Student: A tryptophan sits right after a proline in a loop between the target's helices. Which protein is this?

The target sequence is: MYITEKELEKHQIPLHWRDYCSHLLPALMECQKKNNYAPWKCEEERLTWMKCQYDDHMRRMKIAERERKSAELQKLKQQDADE

The starting binder is: PSAEEMLEMMLDSLDELLEEVEDEEEFKRIGQQAQLGAGLAIAIMAHQEAEETGEDAEEIAEELSEKFNKIFNEIWKRHMKRLNH

Computed backbone of the complex, before any changes:
């Protein structure tokens, strides 16, 4: 687990962030298939999937905000250098 | 629009899409995809609403999830009756 965090920090855009929740899909999809895709079934598996999707979205928003702030600071530095 | 209004619009569009589906297995696949995609859609809507209102995004997401489940269950049941009659 900590090795995965090191690789994540090493690469600015971690490869697995797009597949962050994919490990939850087999259990959820198998449960849905067993229950004829009834939406009131597999609630625990679906909530776990939805929680992961929420966490991943918040993580992605934090990364985007850091990138936006970094780009804004670089613009300010460039403006000062041109004076 | 508010997060609740965006969710209702999304569910109305889904309801219209499902009306055109005549195959039960295709209906089940589309329903599964909607359930899988709802988590991300709700997260986006909840985050946007939280930024506008100052309310807690996680609490908004929980409220939207409950509303999605209630309305989607009604939509699913209605169309399953249509397809099996």
């Amino acid at each position: 687990m900590y090795i995965t965090e090191k690789e994540l920090e090493k690469h600015q855009i971690p490869l697995h962030w797009r597949d962050y929740c994919s490990h939850l899909l087999p259990a959820l999809m198998e449960c849905q298939k067993k229950n004829n895709y009834a939406p009131w079934k597999c609630e625990e598996e679906r909530l776990t999937w939805m929680k992961c999707q929420y966490d991943d979205h918040m993580r992605r928003m934090k990364i985007a905000e850091r990138e936006r702030k970094s780009a804004e600071l670089q613009k300010l530095k460039q403006q000062d250098a041109d004076e | 629009p508010s997060a609740e209004e965006m969710l209702e619009m999304m569910l109305d569009s889904l309801d219209e899409l499902l009306e055109e589906v005549e195959d039960e297995e295709e209906f089940k696949r589309i329903g599964q995809q909607a359930q899988l995609g709802a988590g991300l859609a709700i997260a986006i809507m909840a985050h946007q609403e939280a930024e506008e209102t100052g309310e807690d995004a996680e609490e908004i997401a929980e409220e939207l999830s409950e509303k999605f489940n209630k309305i989607f269950n009604e939509i699913w049941k209605r169309h399953m009756k249509r397809l099996n009659h």

Tutor: It is NADH dehydrogenase [ubiquinone] 1 beta subcomplex subunit 7 from Chytridiomycetes, and the tryptophan is its W40. The 85-residue minibinder meets that loop and the flanking helices through its own helices 2 and 3. All the structures and outcomes here are computed predictions, with no experiment behind them. Each round makes a replacement in the template, meaning the best design so far, and is judged against it.

Student: The first round is K28L. In helix 2, the binder's lysine lies against the target's N36 and Y37. What does leucine do?

Tutor: It ranks lower, and the binder can no longer be placed with confidence. The lysine's reach or its polar tip may suit this edge of the loop better than a shorter, purely hydrophobic group. K28 stays.

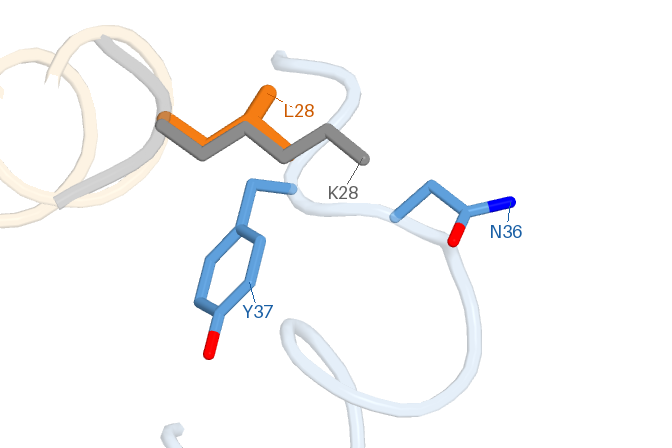
K28L is overlaid on the earlier pose beside target N36 and Y37, with the old side chain gray, the new one orange and the target's residues blue. The close-ups each come from a single predicted structure, whose polar contacts are dashed; some don't hold up in repeat predictions, and the text doesn't count them.

Student: What about F72Y in helix 3, where the phenylalanine rests on the target's P39?

Tutor: It ranks about level with the template and is not kept. Tyrosine still touches P39, while binder H47 loses its contact with target M61. The added hydroxyl seems to offer nothing to a nonpolar proline ring.

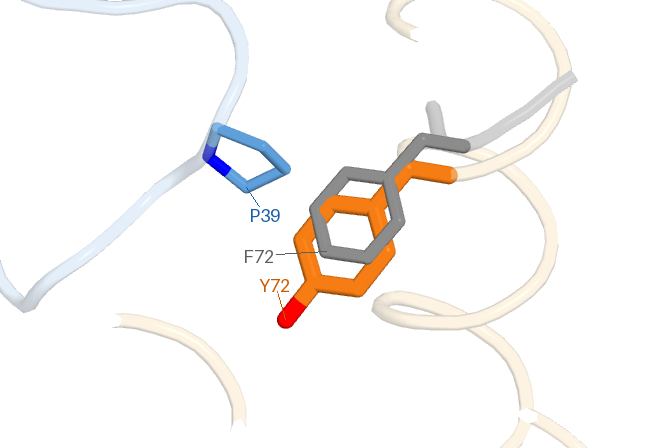
F72Y is shown next to the target's P39.

Student: Binder I42, in helix 2, only grazes the target's M50. How does I42Q fare?

Tutor: It scores below the template, with no reliable model of the complex, so I42 remains. So faint a contact hardly explains the drop. Perhaps the isoleucine supports the binder's own fold in a way a polar amide cannot.

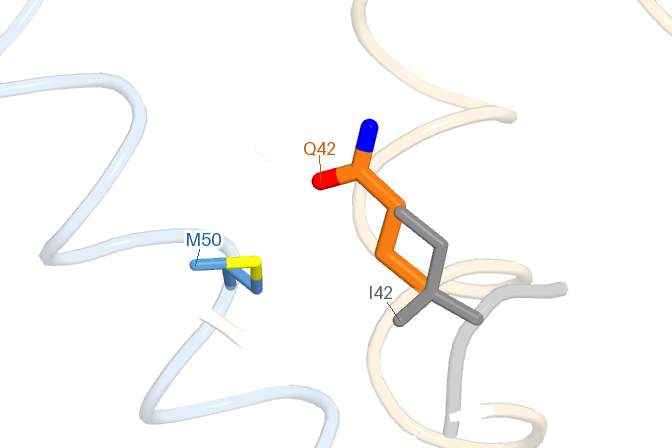
I42Q appears with the target's M50.

Student: Binder Q32, also in helix 2, hydrogen-bonds to the target's own Q32 and packs against it and target Y37. What happens with Q32M?

Tutor: That design ranks lower and is dropped. Its position on the target is uncertain. Methionine is similar in length but lacks the amide, which suggests that the hydrogen bond matters.

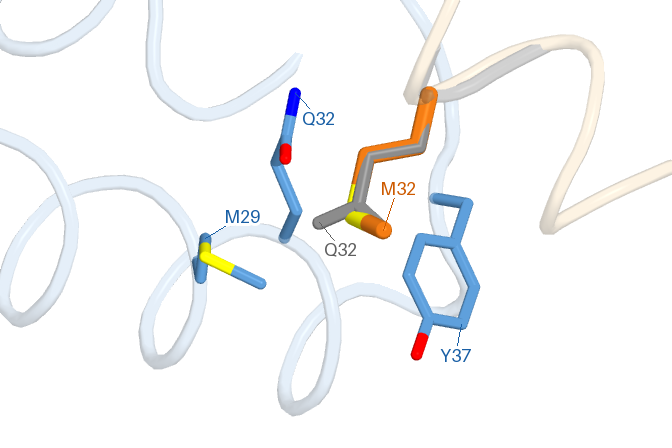
Q32M is superimposed on the earlier pose near target M29, Q32 and Y37.

Student: Back at the phenylalanine on target P39, what comes of F72L?

Tutor: It ranks higher and becomes the template. Leucine keeps the P39 contact. Elsewhere, binder Q35 gains hydrogen bonds to target Q32 and the backbone of target Y37, although the two Q32 residues no longer pack together. A smaller side chain may let the loop settle more comfortably against the binder.

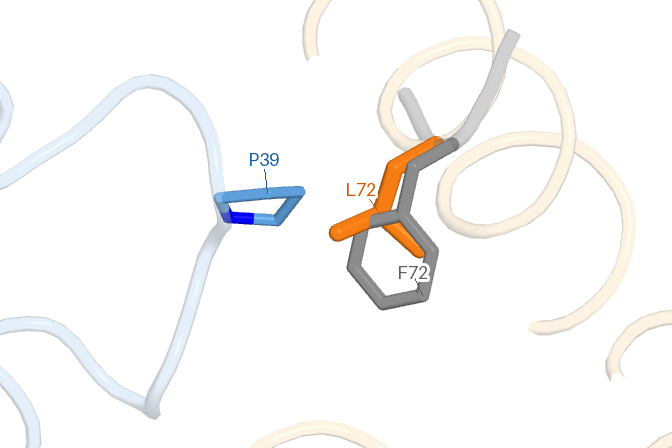
F72L is drawn beside target P39.

Student: In helix 3, binder S65 just brushes the target's M50. And S65V?

Tutor: This one scores above the template and is carried forward. Valine packs properly against M50. The likely gain comes from covering a hydrophobic methionine with methyl groups, where serine offers only a small polar hydroxyl.

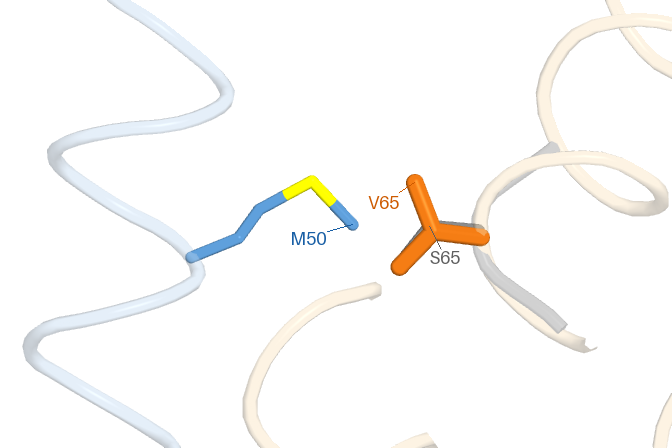
S65V is seen alongside target M50.

Student: L72I exchanges the leucine touching target P39 for its isomer. Does that register?

Tutor: It ranks higher, so I72 joins V65 in the template. Isoleucine touches the same proline, and the contacts alone don't explain the difference. Branching nearer the backbone may fit the ring better. With both aliphatic residues ahead of both aromatic ones, shape seems to count for more than bulk here.

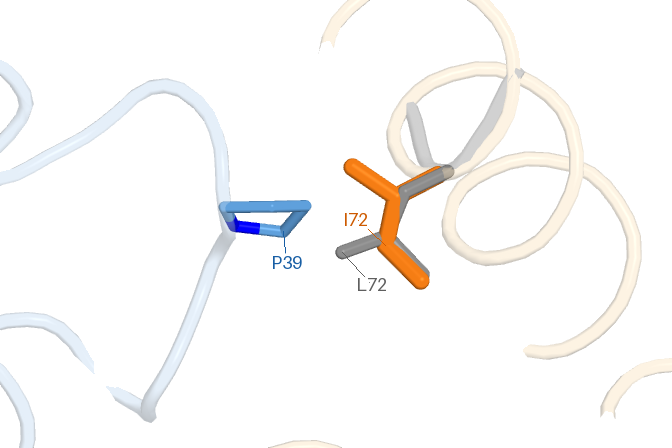
L72I is pictured with target P39.

Student: In this template, binder Q32 hydrogen-bonds to target Q32 and leans on target Y37. How does Q32Y compare?

Tutor: It scores far below the template, and no trustworthy pose emerges. A rigid ring probably cannot reproduce the amide's hydrogen bond and may also crowd its neighbours. That would fit the drop with methionine, which lacks the amide too but is more flexible. The glutamine stays.

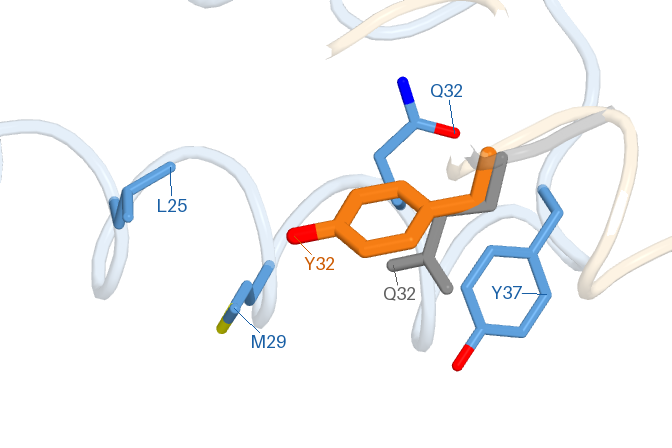
Q32Y is shown among target L25, M29, Q32 and Y37.

Student: Binder A61, in helix 3, contacts the target's Y54. What does A61W do?

Tutor: The design ranks higher, and W61 enters the template. Tryptophan retains Y54 and also reaches target L47, M50 and K51, while binder H47 picks up target H57. The broad indole apparently covers a stretch of helix that alanine leaves open, including the methionine that binder V65 already touches.

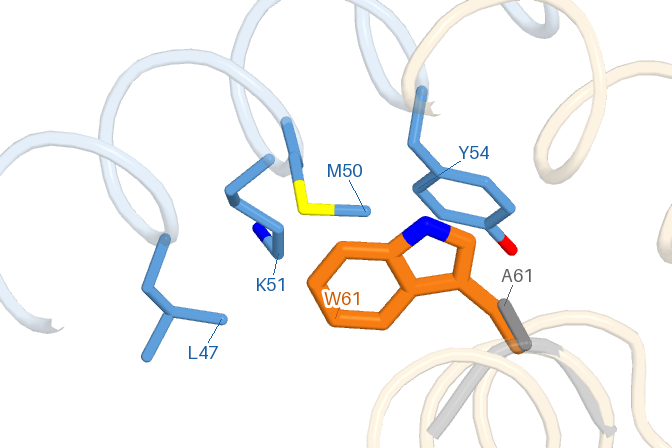
A61W appears with target L47, M50, K51 and Y54.

Student: Farther along helix 3, binder W76 lies across the target's Y37, A38, P39 and W40. What is the result of W76L?

Tutor: Leucine scores below tryptophan, so W76 is retained. Of those loop residues, it reaches only P39. Binder Q35 loses its P39 contact and its hydrogen bond to the Y37 backbone, and binder W61 loses target L47. New contacts do appear, from binder Q32, Q35 and L36 to target M29, R46 and L25 respectively, but they don't seem to compensate. The large ring probably holds the loop in register with the binder.

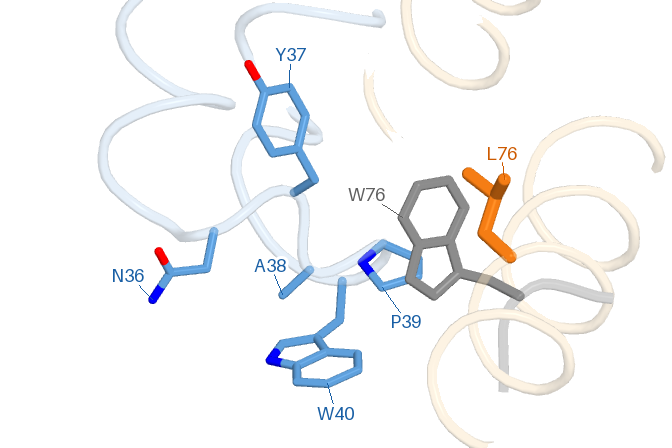
W76L is drawn with target N36, Y37, A38, P39 and W40.

Student: Binder A57, in helix 3, makes only glancing contact with target Y54 and M58. What about A57P?

Tutor: The ranking is essentially unchanged, and so the template keeps alanine. Proline does pack against M58. Its lack of a backbone NH often disturbs a helix, but this position may be early enough in the helix to tolerate it.

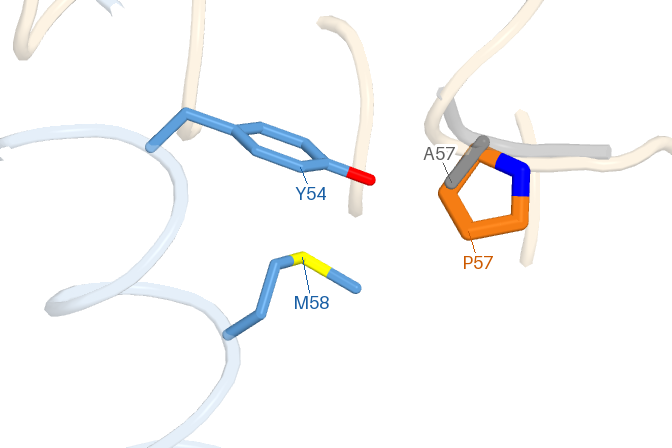
A57P is shown near target Y54 and M58.

Student: In helix 2, binder A43 sits against the target's Y54 and H57. How does A43S do?

Tutor: It scores about the same and is not adopted. Serine keeps both contacts and adds a hydrogen bond to the Y54 backbone, while binder H47 loses H57. That loss, or the cost of taking a hydroxyl out of water, may cancel the new bond.

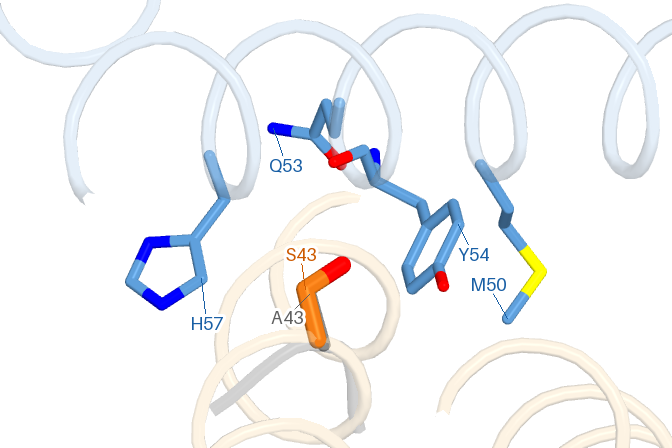
A43S is seen with target M50, Q53, Y54 and H57.

Student: And A57S, at the alanine that skims target Y54 and M58?

Tutor: That comes out roughly even, leaving A57 in place. Serine hydrogen-bonds to Y54. Since neither this bond nor proline's packing moves the ranking, the position is probably peripheral.

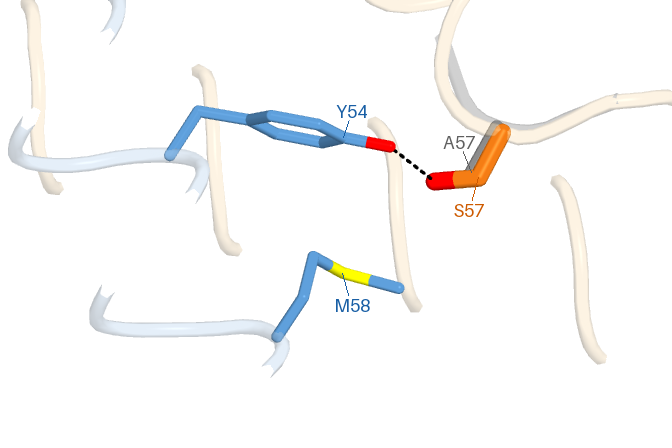
A57S is pictured beside target Y54 and M58.

Student: Binder N73, in helix 3, touches the target's W40 and hydrogen-bonds to its backbone. What follows from N73D?

Tutor: It ranks on a par with the template, which stays as it is. Aspartate still touches W40, but loses the hydrogen bond and puts a negative charge near target E43. Both look unfavorable, so the contacts don't explain the tie. Exposure to water might soften them.

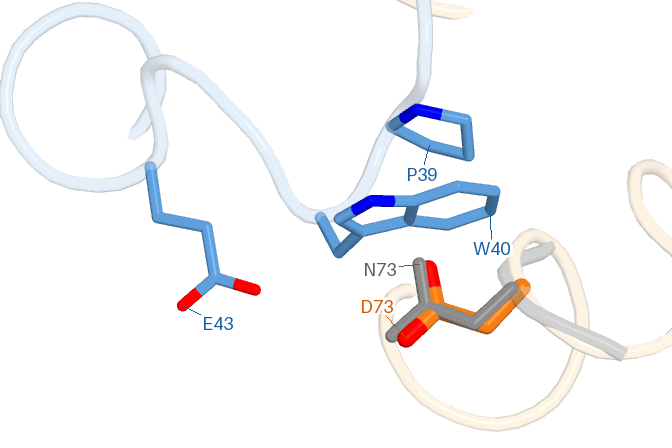
N73D appears with target P39, W40 and E43.

Student: The binder's A38, in helix 2, scarcely reaches target M50. Where does A38V land?

Tutor: About level with the template, so it is not carried forward. Valine makes fuller contact with M50, but binder W61 and V65 already cover that methionine, and there may be little left to gain.

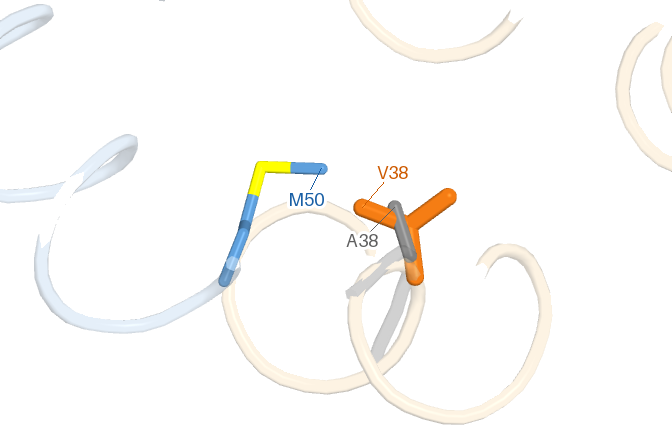
The binder's A38V is shown next to target M50.

Student: N73V replaces the asparagine that contacts target W40 and bonds to its backbone. How does it score?

Tutor: Much the same as the template, and N73 stays. Valine gives up the hydrogen bond and lies against target P39 as well as W40, while binder Q35 gains packing with target R46. Taken with the aspartate result, this suggests the bond is dispensable.

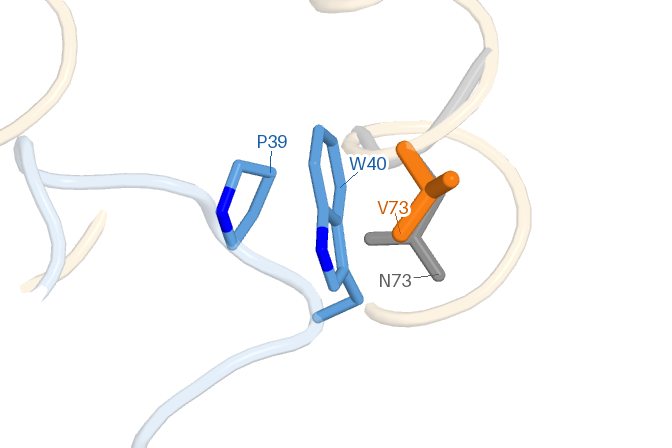
N73V is shown by target P39 and W40, with the old binder overlaid on the new pose.

Student: Which design is best overall?

Tutor: The one carrying A61W+S65V+F72I, with position 72 reached by way of leucine. It ranks far higher than the start, and its interface is predicted with confidence.

Its sequence is: PSAEEMLEMMLDSLDELLEEVEDEEEFKRIGQQAQLGAGLAIAIMAHQEAEETGEDAEEIWEELVEKFNKIINEIWKRHMKRLNH

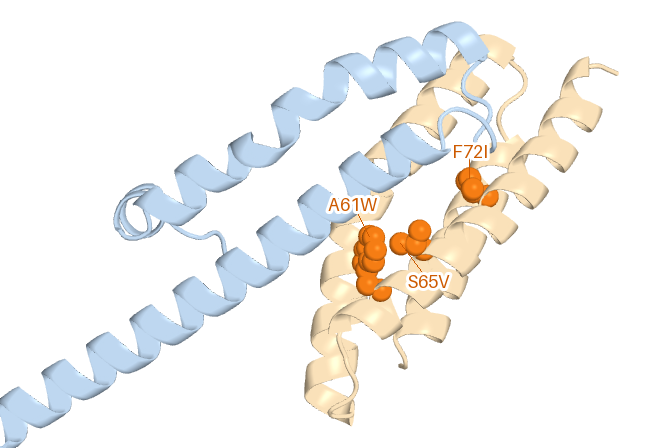
The whole final complex has the target in pale blue and the binder in pale orange, with side chains that differ from the start as orange spheres.

Student: So what does this target want from a binder?

Tutor: The predictions favor well-fitted hydrophobic cover in two places. On the target helix bearing L47, M50 and Y54, they favor a broad aromatic ring at binder position 61 and a small nonpolar side chain at 65. At the target's loop, they favor a branched aliphatic residue at 72 against P39, with isoleucine the best of those tried, and tryptophan at 76 spanning Y37 to W40.

Beside the loop they favor polar residues: lysine at binder position 28, and glutamine at 32 for its modelled hydrogen bond to target Q32. Binder Q35 also bonds to target Q32, R46 and the Y37 backbone in the final model, though no replacement tests it.

The changes to avoid, on these predictions, are leucine at 28 or 76, losing the amide at 32, and glutamine at 42, despite that position's slight contact. Position 73 is tolerant, and the extra contacts tried at binder positions 38, 43 and 57 bring no predicted gain in binding.